Target, a YqcC family protein from Sedimenticola: MGRRNEVDRLVQEMEHEMRLLGIWSSIPPSAEALASEFPFCYDTLQFDQWLQWVFLPRIHAVLDAGAALPAASDIAPLAEVWFIEQEMAQEAARLVGLIRRFDQVISGQ

Starting binder, a 63-residue minibinder: MTRKELIEIIKEIFVAIWEYIEQGEDDLSEKEKKELQEEIEELKKIEREALKELKEVVKKEKQ

Predicted starting complex, target first:
């Protein structure tokens, strides 16, 4: 399976898991929050908001345009911490696994 | 270390690694790229150790 096809599958499965967990929202963050590109984790967006409204759309756009995938990715540790803070570590284990696999695929592992 | 302290360490390491990734490598020499990668790998190692310890602390708290 091609690397881009696996990334496409992973991001689709991430959305699916977020919906199952009840953290996929129909209410976007404020325009002010979305205008702050960096860093998401302490600034204006919670991790789940950043994943849904910044990360996933960016990857979809890259795939749709046939553009180069990111050179590196290290999202999984922050995801684990965030779900520990939310008391959802067990429930989110599959989603965290998908994010870890994404990090591995991007890093050429 | 406490749960809160471990979470702070992991978050600080994430921010440091994120900043390296977002700055990119376009203006870096091959030597500088290698040094950056080594720094990132060392940070990841500390991050993974802190995360492992956090999981043990949380597990004990739930007993």
């Amino acid at each position: 399976m091609g690397r881009r096809n696996e990334v496409d599958r992973l991001v689709q499965e991430m959305e699916h898991e977020m919906r199952l967990l009840g953290i996929w929202s129909s209410i976007p963050p404020s325009a002010e929050a979305l205008a702050s590109e960096f860093p998401f984790c302490y600034d204006t967006l919670q991790f789940d908001q950043w994943l849904q409204w910044v990360f996933l759309p960016r990857i979809h756009a890259v795939l749709d345009a046939g553009a180069a995938l990111p050179a590196a990715s290290d999202i999984a540790p922050l995801a684990e911490v965030w779900f520990i803070e939310q008391e959802m570590a067990q429930e989110a284990a599959r989603l965290v696994g998908l994010i870890r696999r994404f990090d591995q695929v991007i890093s050429g592992q | 270390m406490t749960r809160k302290e471990l979470i702070e360490i992991i978050k600080e390491i994430f921010v440091a690694i994120w900043e390296y990734i977002e700055q990119g490598e376009d203006d870096l020499s091959e030597k500088e790229k290698k040094e950056l990668q080594e720094e990132i790998e060392e940070l990841k190692k500390i991050e993974r150790e802190a995360l492992k310890e956090l999981k043990e602390v949380v597990k004990k708290e739930k007993q």

The site combines target helices, which carry Tyr42, Trp50, Pro77, Leu78, Glu80, Val81, Ile84 and Glu85, with loops at Phe38 to Phe40 and Ala68 to Asp74. The binder meets it with two helices, the first contributing residues from Arg3 to Ile21 and the second from Lys44 to Lys55. All structures and changes in binding reported here are predicted, not measured. Mutations are always in the binder, and each design is compared with the baseline, the best design so far.

If Ile10Leu/Trp18Met is engineered into the starting binder, the target is predicted to find it a tighter partner. Both positions lie in the first helix. Leu10 keeps the contact with target Val81, while the slimmer, flexible Met18 exchanges target Phe38 and Trp50 for Phe40. Neither mutation can be credited alone, and the pair becomes the baseline.

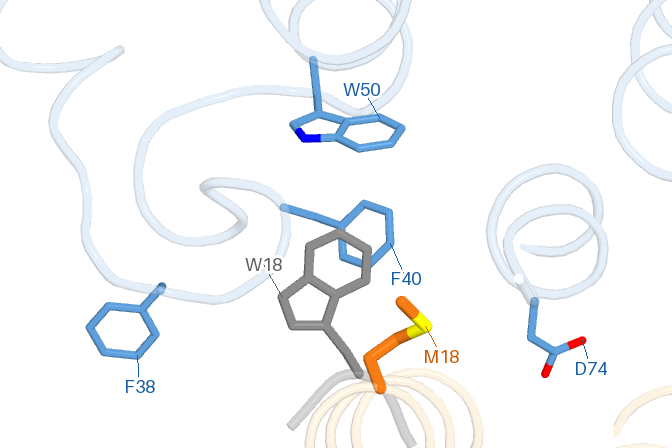
Trp18Met near target Phe38, Phe40, Trp50 and Asp74, with the old side chain gray, the new one orange and target residues blue. These views use one predicted model apiece and draw its polar contacts as dashes; the discussion ignores those that don't recur across predictions.

The predicted binding verdict for Ile21Val/Lys55Val is much worsened. In the baseline, Ile21 rests against target Ala72, and Lys55, in the second helix, forms a salt bridge with target Glu80. Valine shortens one side chain and removes the charge of the other. The variant cannot be placed reliably on the target and is dropped.

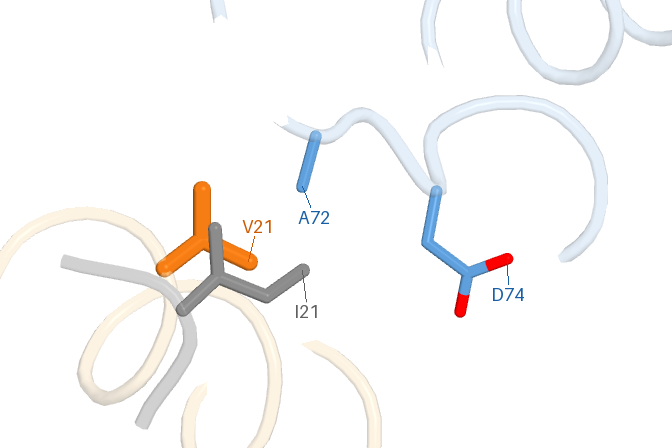
Ile21Val laid onto the earlier pose, beside target Ala72 and Asp74.

Bearing Met18Tyr/Glu19Leu/Glu47Met, the binder is expected to bind with about unchanged strength. Tyr18 adds target Pro39 and a hydrogen bond to the Asp74 backbone, Leu19 sits closer against Pro39, and Met47 removes a negative charge near Asp74. However, binder Ile21 leaves target Ala72 and binder Glu8 approaches the like-charged Glu85. Gains and losses may cancel, and the baseline stands.

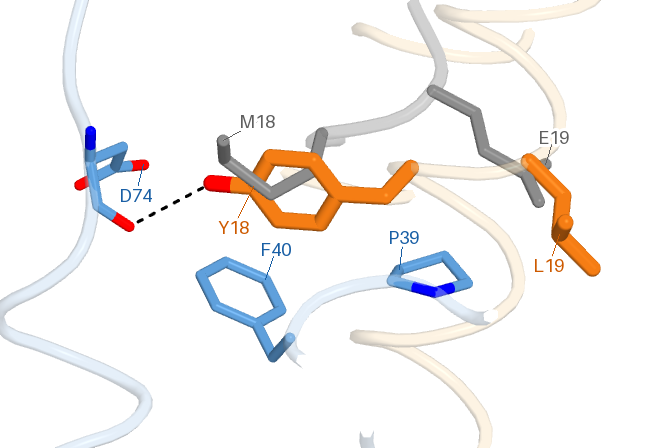
Met18Tyr/Glu19Leu with target Pro39, Phe40 and Asp74.

The Val15Asn variant is predicted to bind less strongly and is not kept. Both side chains lie against target Tyr42, so the contacts do not explain the loss. A polar amide may suit the aromatic ring less well than valine in this particular background.

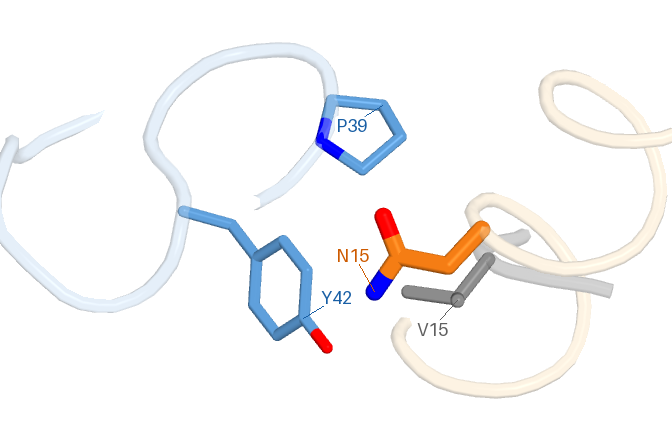
Val15Asn with target Pro39 and Tyr42.

The binder bearing Ile7Tyr is modelled to stick far worse than the baseline. Tyr7 retains target Val81 and Glu85 and reaches Trp82. Binder Arg3, Phe14 and Val15 also gain partners, but Lys11 loses its salt bridge to target Glu85 and Leu54 leaves target Ile84. The large ring may crowd this end of the interface, and Ile7 stays.

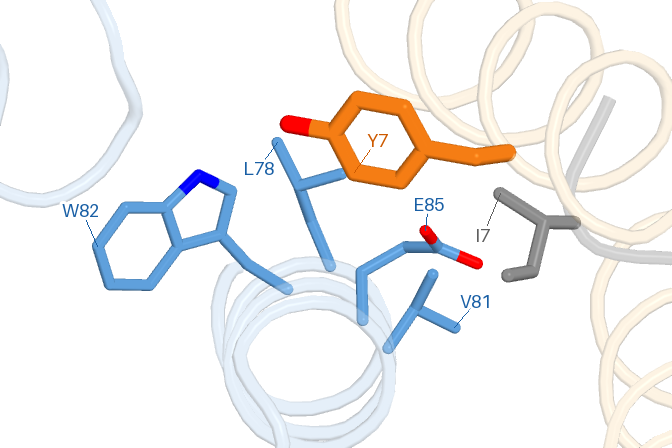
Ile7Tyr with target Leu78, Val81, Trp82 and Glu85.

If Lys55Val is introduced alone, the target is expected to find the binder a far looser partner. Valine cannot form the salt bridge to target Glu80, and no dependable binding arrangement emerges. This mutation suffices to account for the earlier Ile21Val/Lys55Val result, leaving the effect of Val21 unknown. Lys55 is retained.

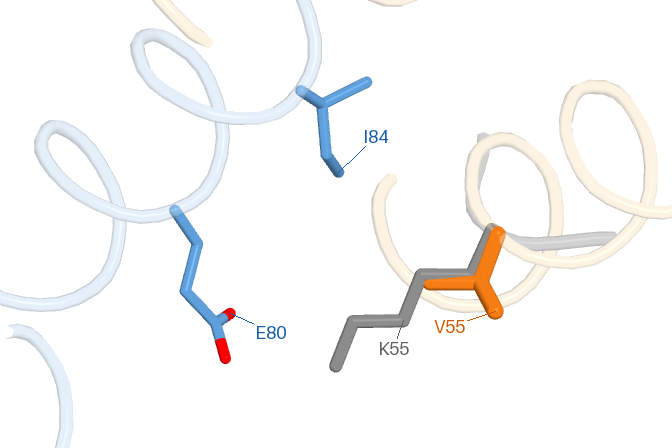
Lys55Val laid onto the earlier pose, beside target Glu80 and Ile84.

For Ile7Val/Leu10Gly/Lys62Arg, the computed verdict is much weaker binding. Ile7 and Leu10 both cover target Val81 in the baseline, whereas Lys62 only grazes target Gln90. The variant's position on the target is uncertain. Lost hydrophobic bulk and a helix-weakening glycine are plausible causes, though neither is isolated, and the design is discarded.

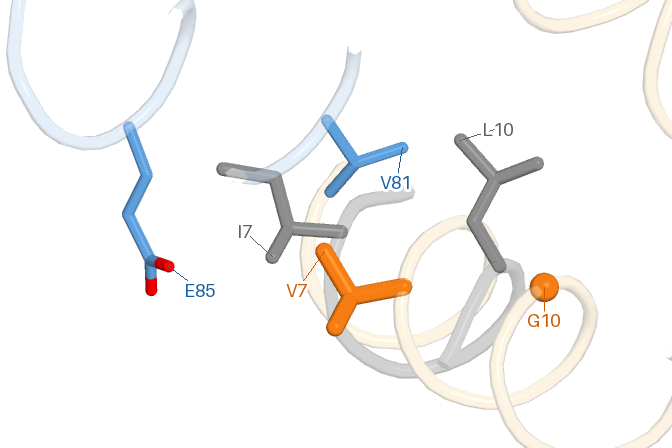
Ile7Val/Leu10Gly laid onto the earlier pose, beside target Val81 and Glu85.

Bearing Leu54Tyr, the binder is predicted to bind far more strongly. Leu54, in the second helix, touches only target Ile84, while tyrosine spans Val81, Ile84 and Glu85 and hydrogen-bonds to Glu85. Binder Ile7 and Leu10 leave Val81, and Arg3 replaces Lys11 in the salt bridge to Glu85. Binder Phe14 and Val15 gain target Trp50 and Pro39, respectively. Several of these shifts also accompany Ile7Tyr, so Tyr54's own contacts are the likelier source of the gain. This design becomes the baseline.

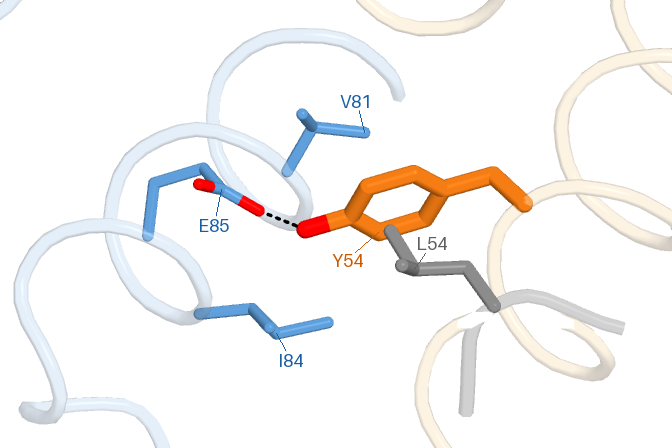
Leu54Tyr with target Val81, Ile84 and Glu85.

The Arg3Tyr/Glu19Asp variant is expected to bind much less strongly. Tyrosine removes binder Arg3's salt bridge to target Glu85, and aspartate shortens a side chain that lies against target Pro39 and Phe40. With no trustworthy model of the complex, the two effects cannot be separated. Neither mutation is kept.

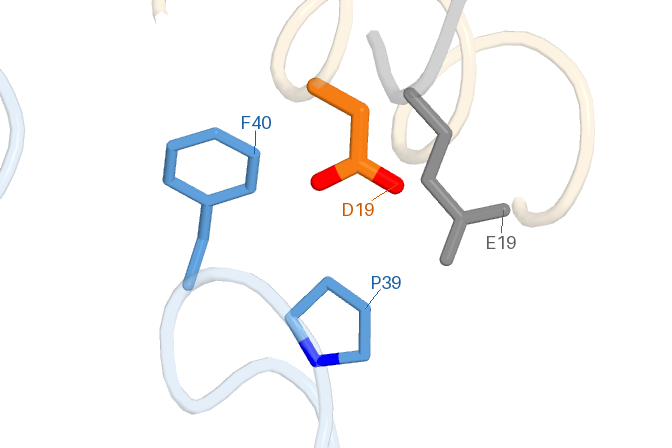
Glu19Asp with target Pro39 and Phe40.

The binder bearing Glu8Gln/Glu19Leu is computed to stick about as well as the baseline. Gln8 only brushes target Tyr42, where Glu8 has no steady partner, and Leu19 meets target Pro39 and Phe40 just as glutamate does. The charge at position 19 therefore seems dispensable. The baseline is unchanged.

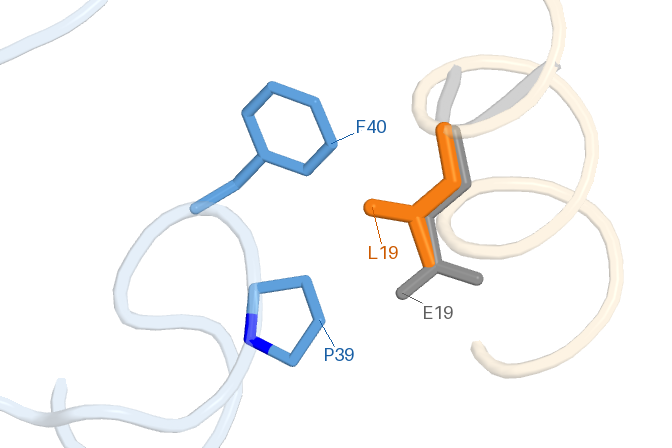
Glu19Leu with target Pro39 and Phe40.

If Val15Thr/Leu51Met/Tyr54Phe is built in, the predicted result is a much looser partner. Threonine puts a hydroxyl where Val15 meets target Pro39 and Tyr42, methionine replaces a marginal contact near target Pro77, and phenylalanine cannot hydrogen-bond to target Glu85. That lost bond is a reasonable suspect, but the variant has no reliable placement and the mutations come together. It is set aside.

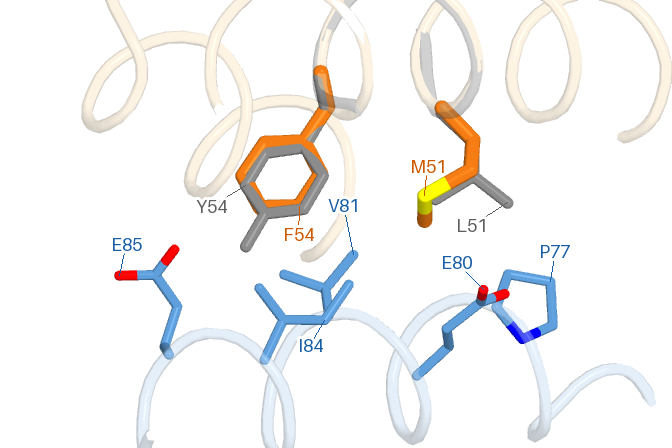
Tyr54Phe/Leu51Met laid onto the earlier pose, beside target Pro77, Glu80, Val81, Ile84 and Glu85.

The modelled binding verdict for Tyr54Trp is worsened. Tryptophan still covers target Val81, Ile84 and Glu85, but the hydrogen bond to Glu85 disappears, and binder Ile21 loses target Ser73. This single mutation suggests that the tyrosine hydroxyl matters in addition to the ring. Tyr54 stays.

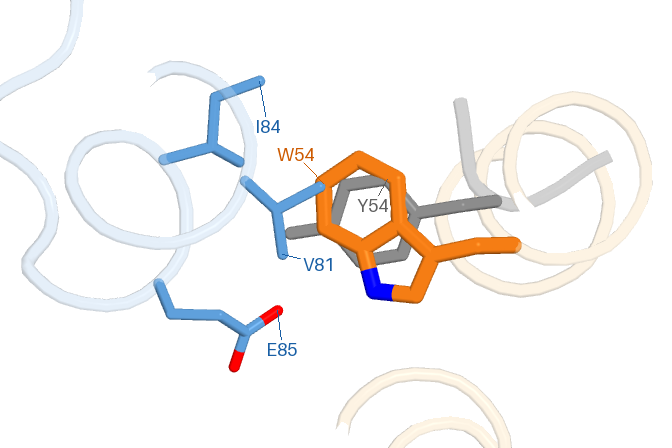
Tyr54Trp with target Val81, Ile84 and Glu85.

Bearing Val15Asn, now alongside Tyr54, the binder is expected to bind with roughly unchanged strength. Valine's contacts with target Pro39 and Tyr42 give way to glancing ones with Phe40, Cys41 and Tyr42. The earlier penalty does not recur, so the effect appears to depend on the background. The baseline keeps valine.

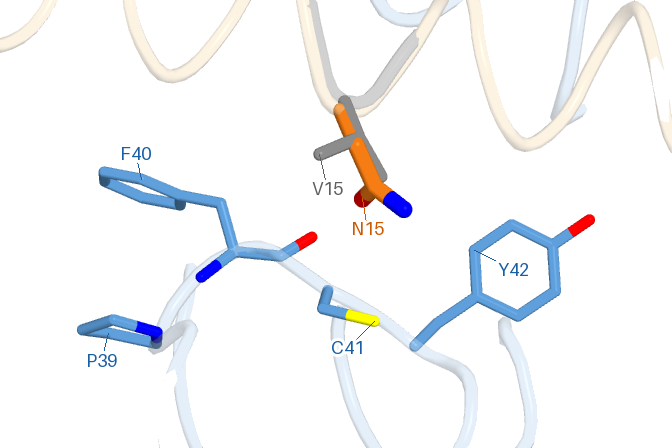
Val15Asn with target Pro39, Phe40, Cys41 and Tyr42.

The Val15Asn/Ile21Met/Leu36Met variant is computed to bind more strongly. Ile21, at the end of the first helix, touches target Ala72 and Ser73. The longer, unbranched Met21 reaches among target Phe38, Phe55, Pro70, Ser73 and Phe102, and a backbone hydrogen bond links it to Arg58. In the second helix, Met36 meets target Ala71, where leucine has no steady contact. Asn15 lies against target Tyr42, binder Ile7 regains Val81, and Met18 trades Phe40 for Trp50 and Ser73. Because Val15Asn alone is neutral here, the methionines are the likely contributors, although neither is isolated. All three mutations enter the baseline.

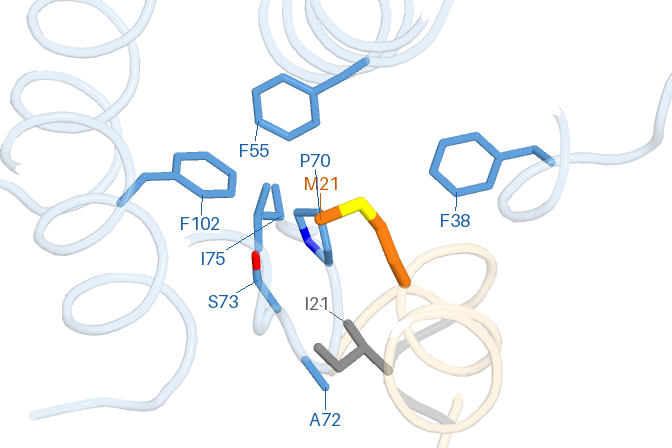
Ile21Met, with the old binder laid onto the new pose, among target Phe38, Phe55, Pro70, Ala72, Ser73, Ile75 and Phe102.

The binder bearing Lys11Tyr is predicted to stick about as well as the baseline. Tyr11 keeps target Tyr42 and adds Leu78, but the backbone hydrogen bond to Tyr42 is lost. Binder Asn15, Glu19 and Met21 also lose target Tyr42, Pro39 and Phe38, respectively, which may offset the new contact. Lys11 remains.

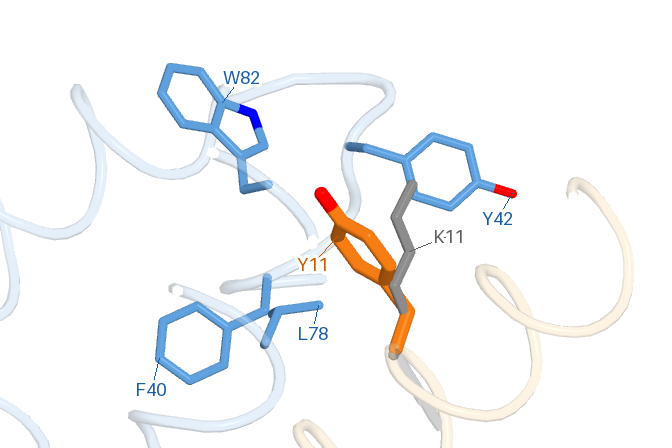
Lys11Tyr with target Phe40, Tyr42, Leu78 and Trp82.

If Lys11Val/Met18Phe/Asp26Pro is introduced, the target is expected to find the binder a looser partner. Val11 makes much the same exchange as Tyr11. Met18 lies among target Pro39, Trp50, Ser73, Asp74 and Ile75, whereas the rigid Phe18 keeps only Trp50. In the binder's loop, Pro26 gives up target Ala68. The latter two changes may outweigh a new salt bridge from binder Glu22 to target Arg58, and the design is dropped.

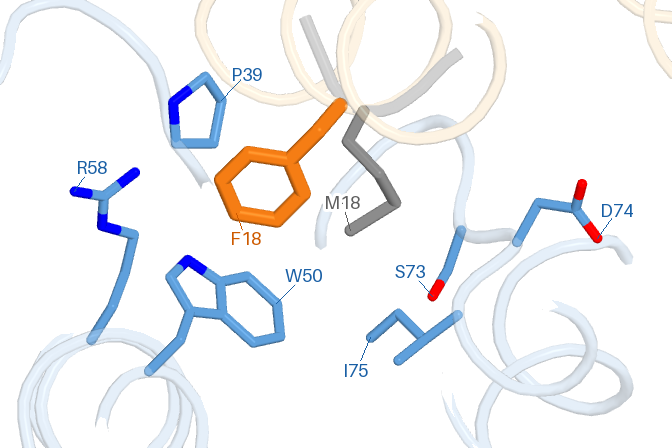
Met18Phe with target Pro39, Trp50, Arg58, Ser73, Asp74 and Ile75.

For Glu19Phe/Lys44Asn, the computed binding verdict is steady. Phe19 loses target Pro39, and the shorter Asn44 hardly reaches target Asp74. Binder Met21 gains target Ile75 while Met18 loses Ser73 and Asp74. The contacts at positions 19 and 44 appear to be peripheral, and the baseline stands.

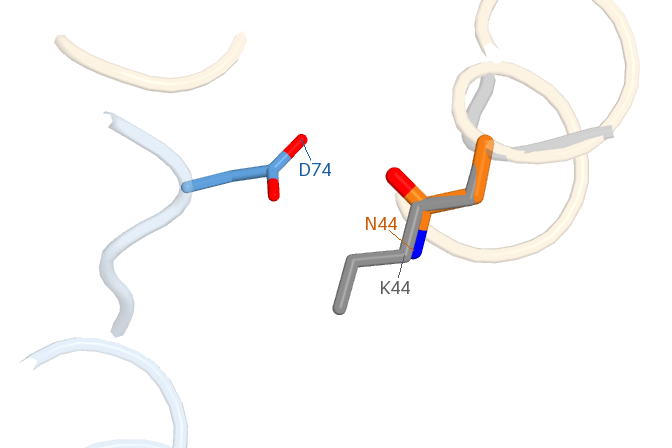
Lys44Asn with target Asp74.

Bearing Phe14Leu/Asp26Asn, the binder is modelled to bind less strongly. Leu14 keeps target Ile75 and Leu78 but exchanges Trp50 for Phe40, while Asn26 preserves the contact with target Ala68. Neighbouring contacts shift too, with binder Lys11 and Met18 losing some of theirs. Removing the aromatic ring beside Trp50 is the likelier cause, though it is not isolated. Neither mutation is kept.

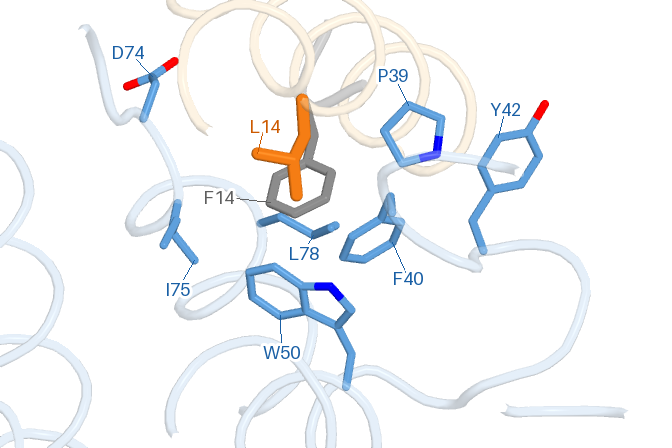
Phe14Leu with target Pro39, Phe40, Tyr42, Trp50, Asp74, Ile75 and Leu78.

The Arg3Met/Tyr20Phe/Gly24Pro variant is predicted to bind less strongly. Met3 cannot maintain the salt bridge to target Glu85. Phe20 and the loop residue Pro24, like the residues they replace, only skim the target loop from Ala68 to Ala72. The lost charge pair or a stiffened binder loop may be responsible, despite new contacts from binder Glu25 and Val58. The baseline is retained.

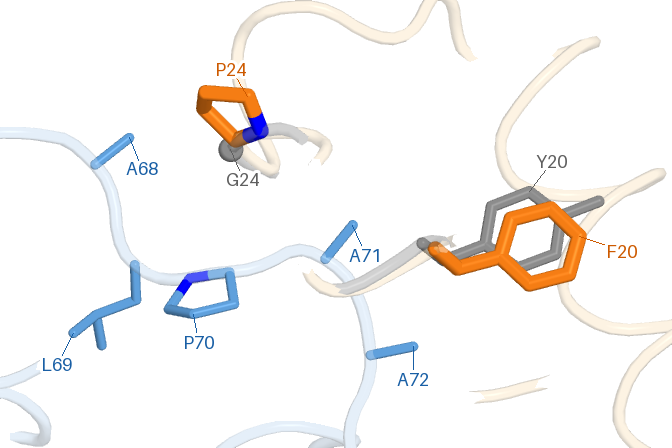
Gly24Pro/Tyr20Phe with target Ala68, Leu69, Pro70, Ala71 and Ala72.

The best design is Ile10Leu/Val15Asn/Trp18Met/Ile21Met/Leu36Met/Leu54Tyr, which has a confidently modelled interface and is predicted to bind far better than the starting binder.

Its sequence: MTRKELIEILKEIFNAIMEYMEQGEDDLSEKEKKEMQEEIEELKKIEREALKEYKEVVKKEKQ

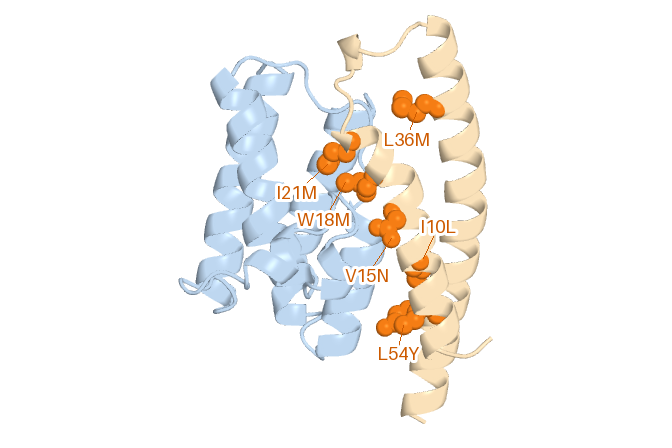
The final complex, with the target pale blue, the binder pale orange and side chains that differ from the start as orange spheres.

The predictions favor a binder that grips both the acidic target helix and the hydrophobic patch beside the target loops. Against the helix, single mutations support tyrosine at binder position 54, covering target Val81 and Ile84 while hydrogen-bonding to Glu85, lysine at 55 for Glu80, and isoleucine over a bulky tyrosine at 7. Arginine at binder position 3, paired with Glu85, is supported only by combined mutations.

The evidence at the patch also comes from combinations. It favors phenylalanine at binder position 14 against target Trp50, and flexible methionines at 18 and 21, the latter reaching Phe38, Phe55 and Phe102, with Met36 beside Ala71. Binder positions 11, 19 and 44 tolerate some substitution, and position 15 depends on its background. The predictions argue against removing the positive charges that face target Glu80 and Glu85 or the hydroxyl at binder position 54, and more tentatively against shrinking positions 7 and 10 together or placing proline in the binder's loop.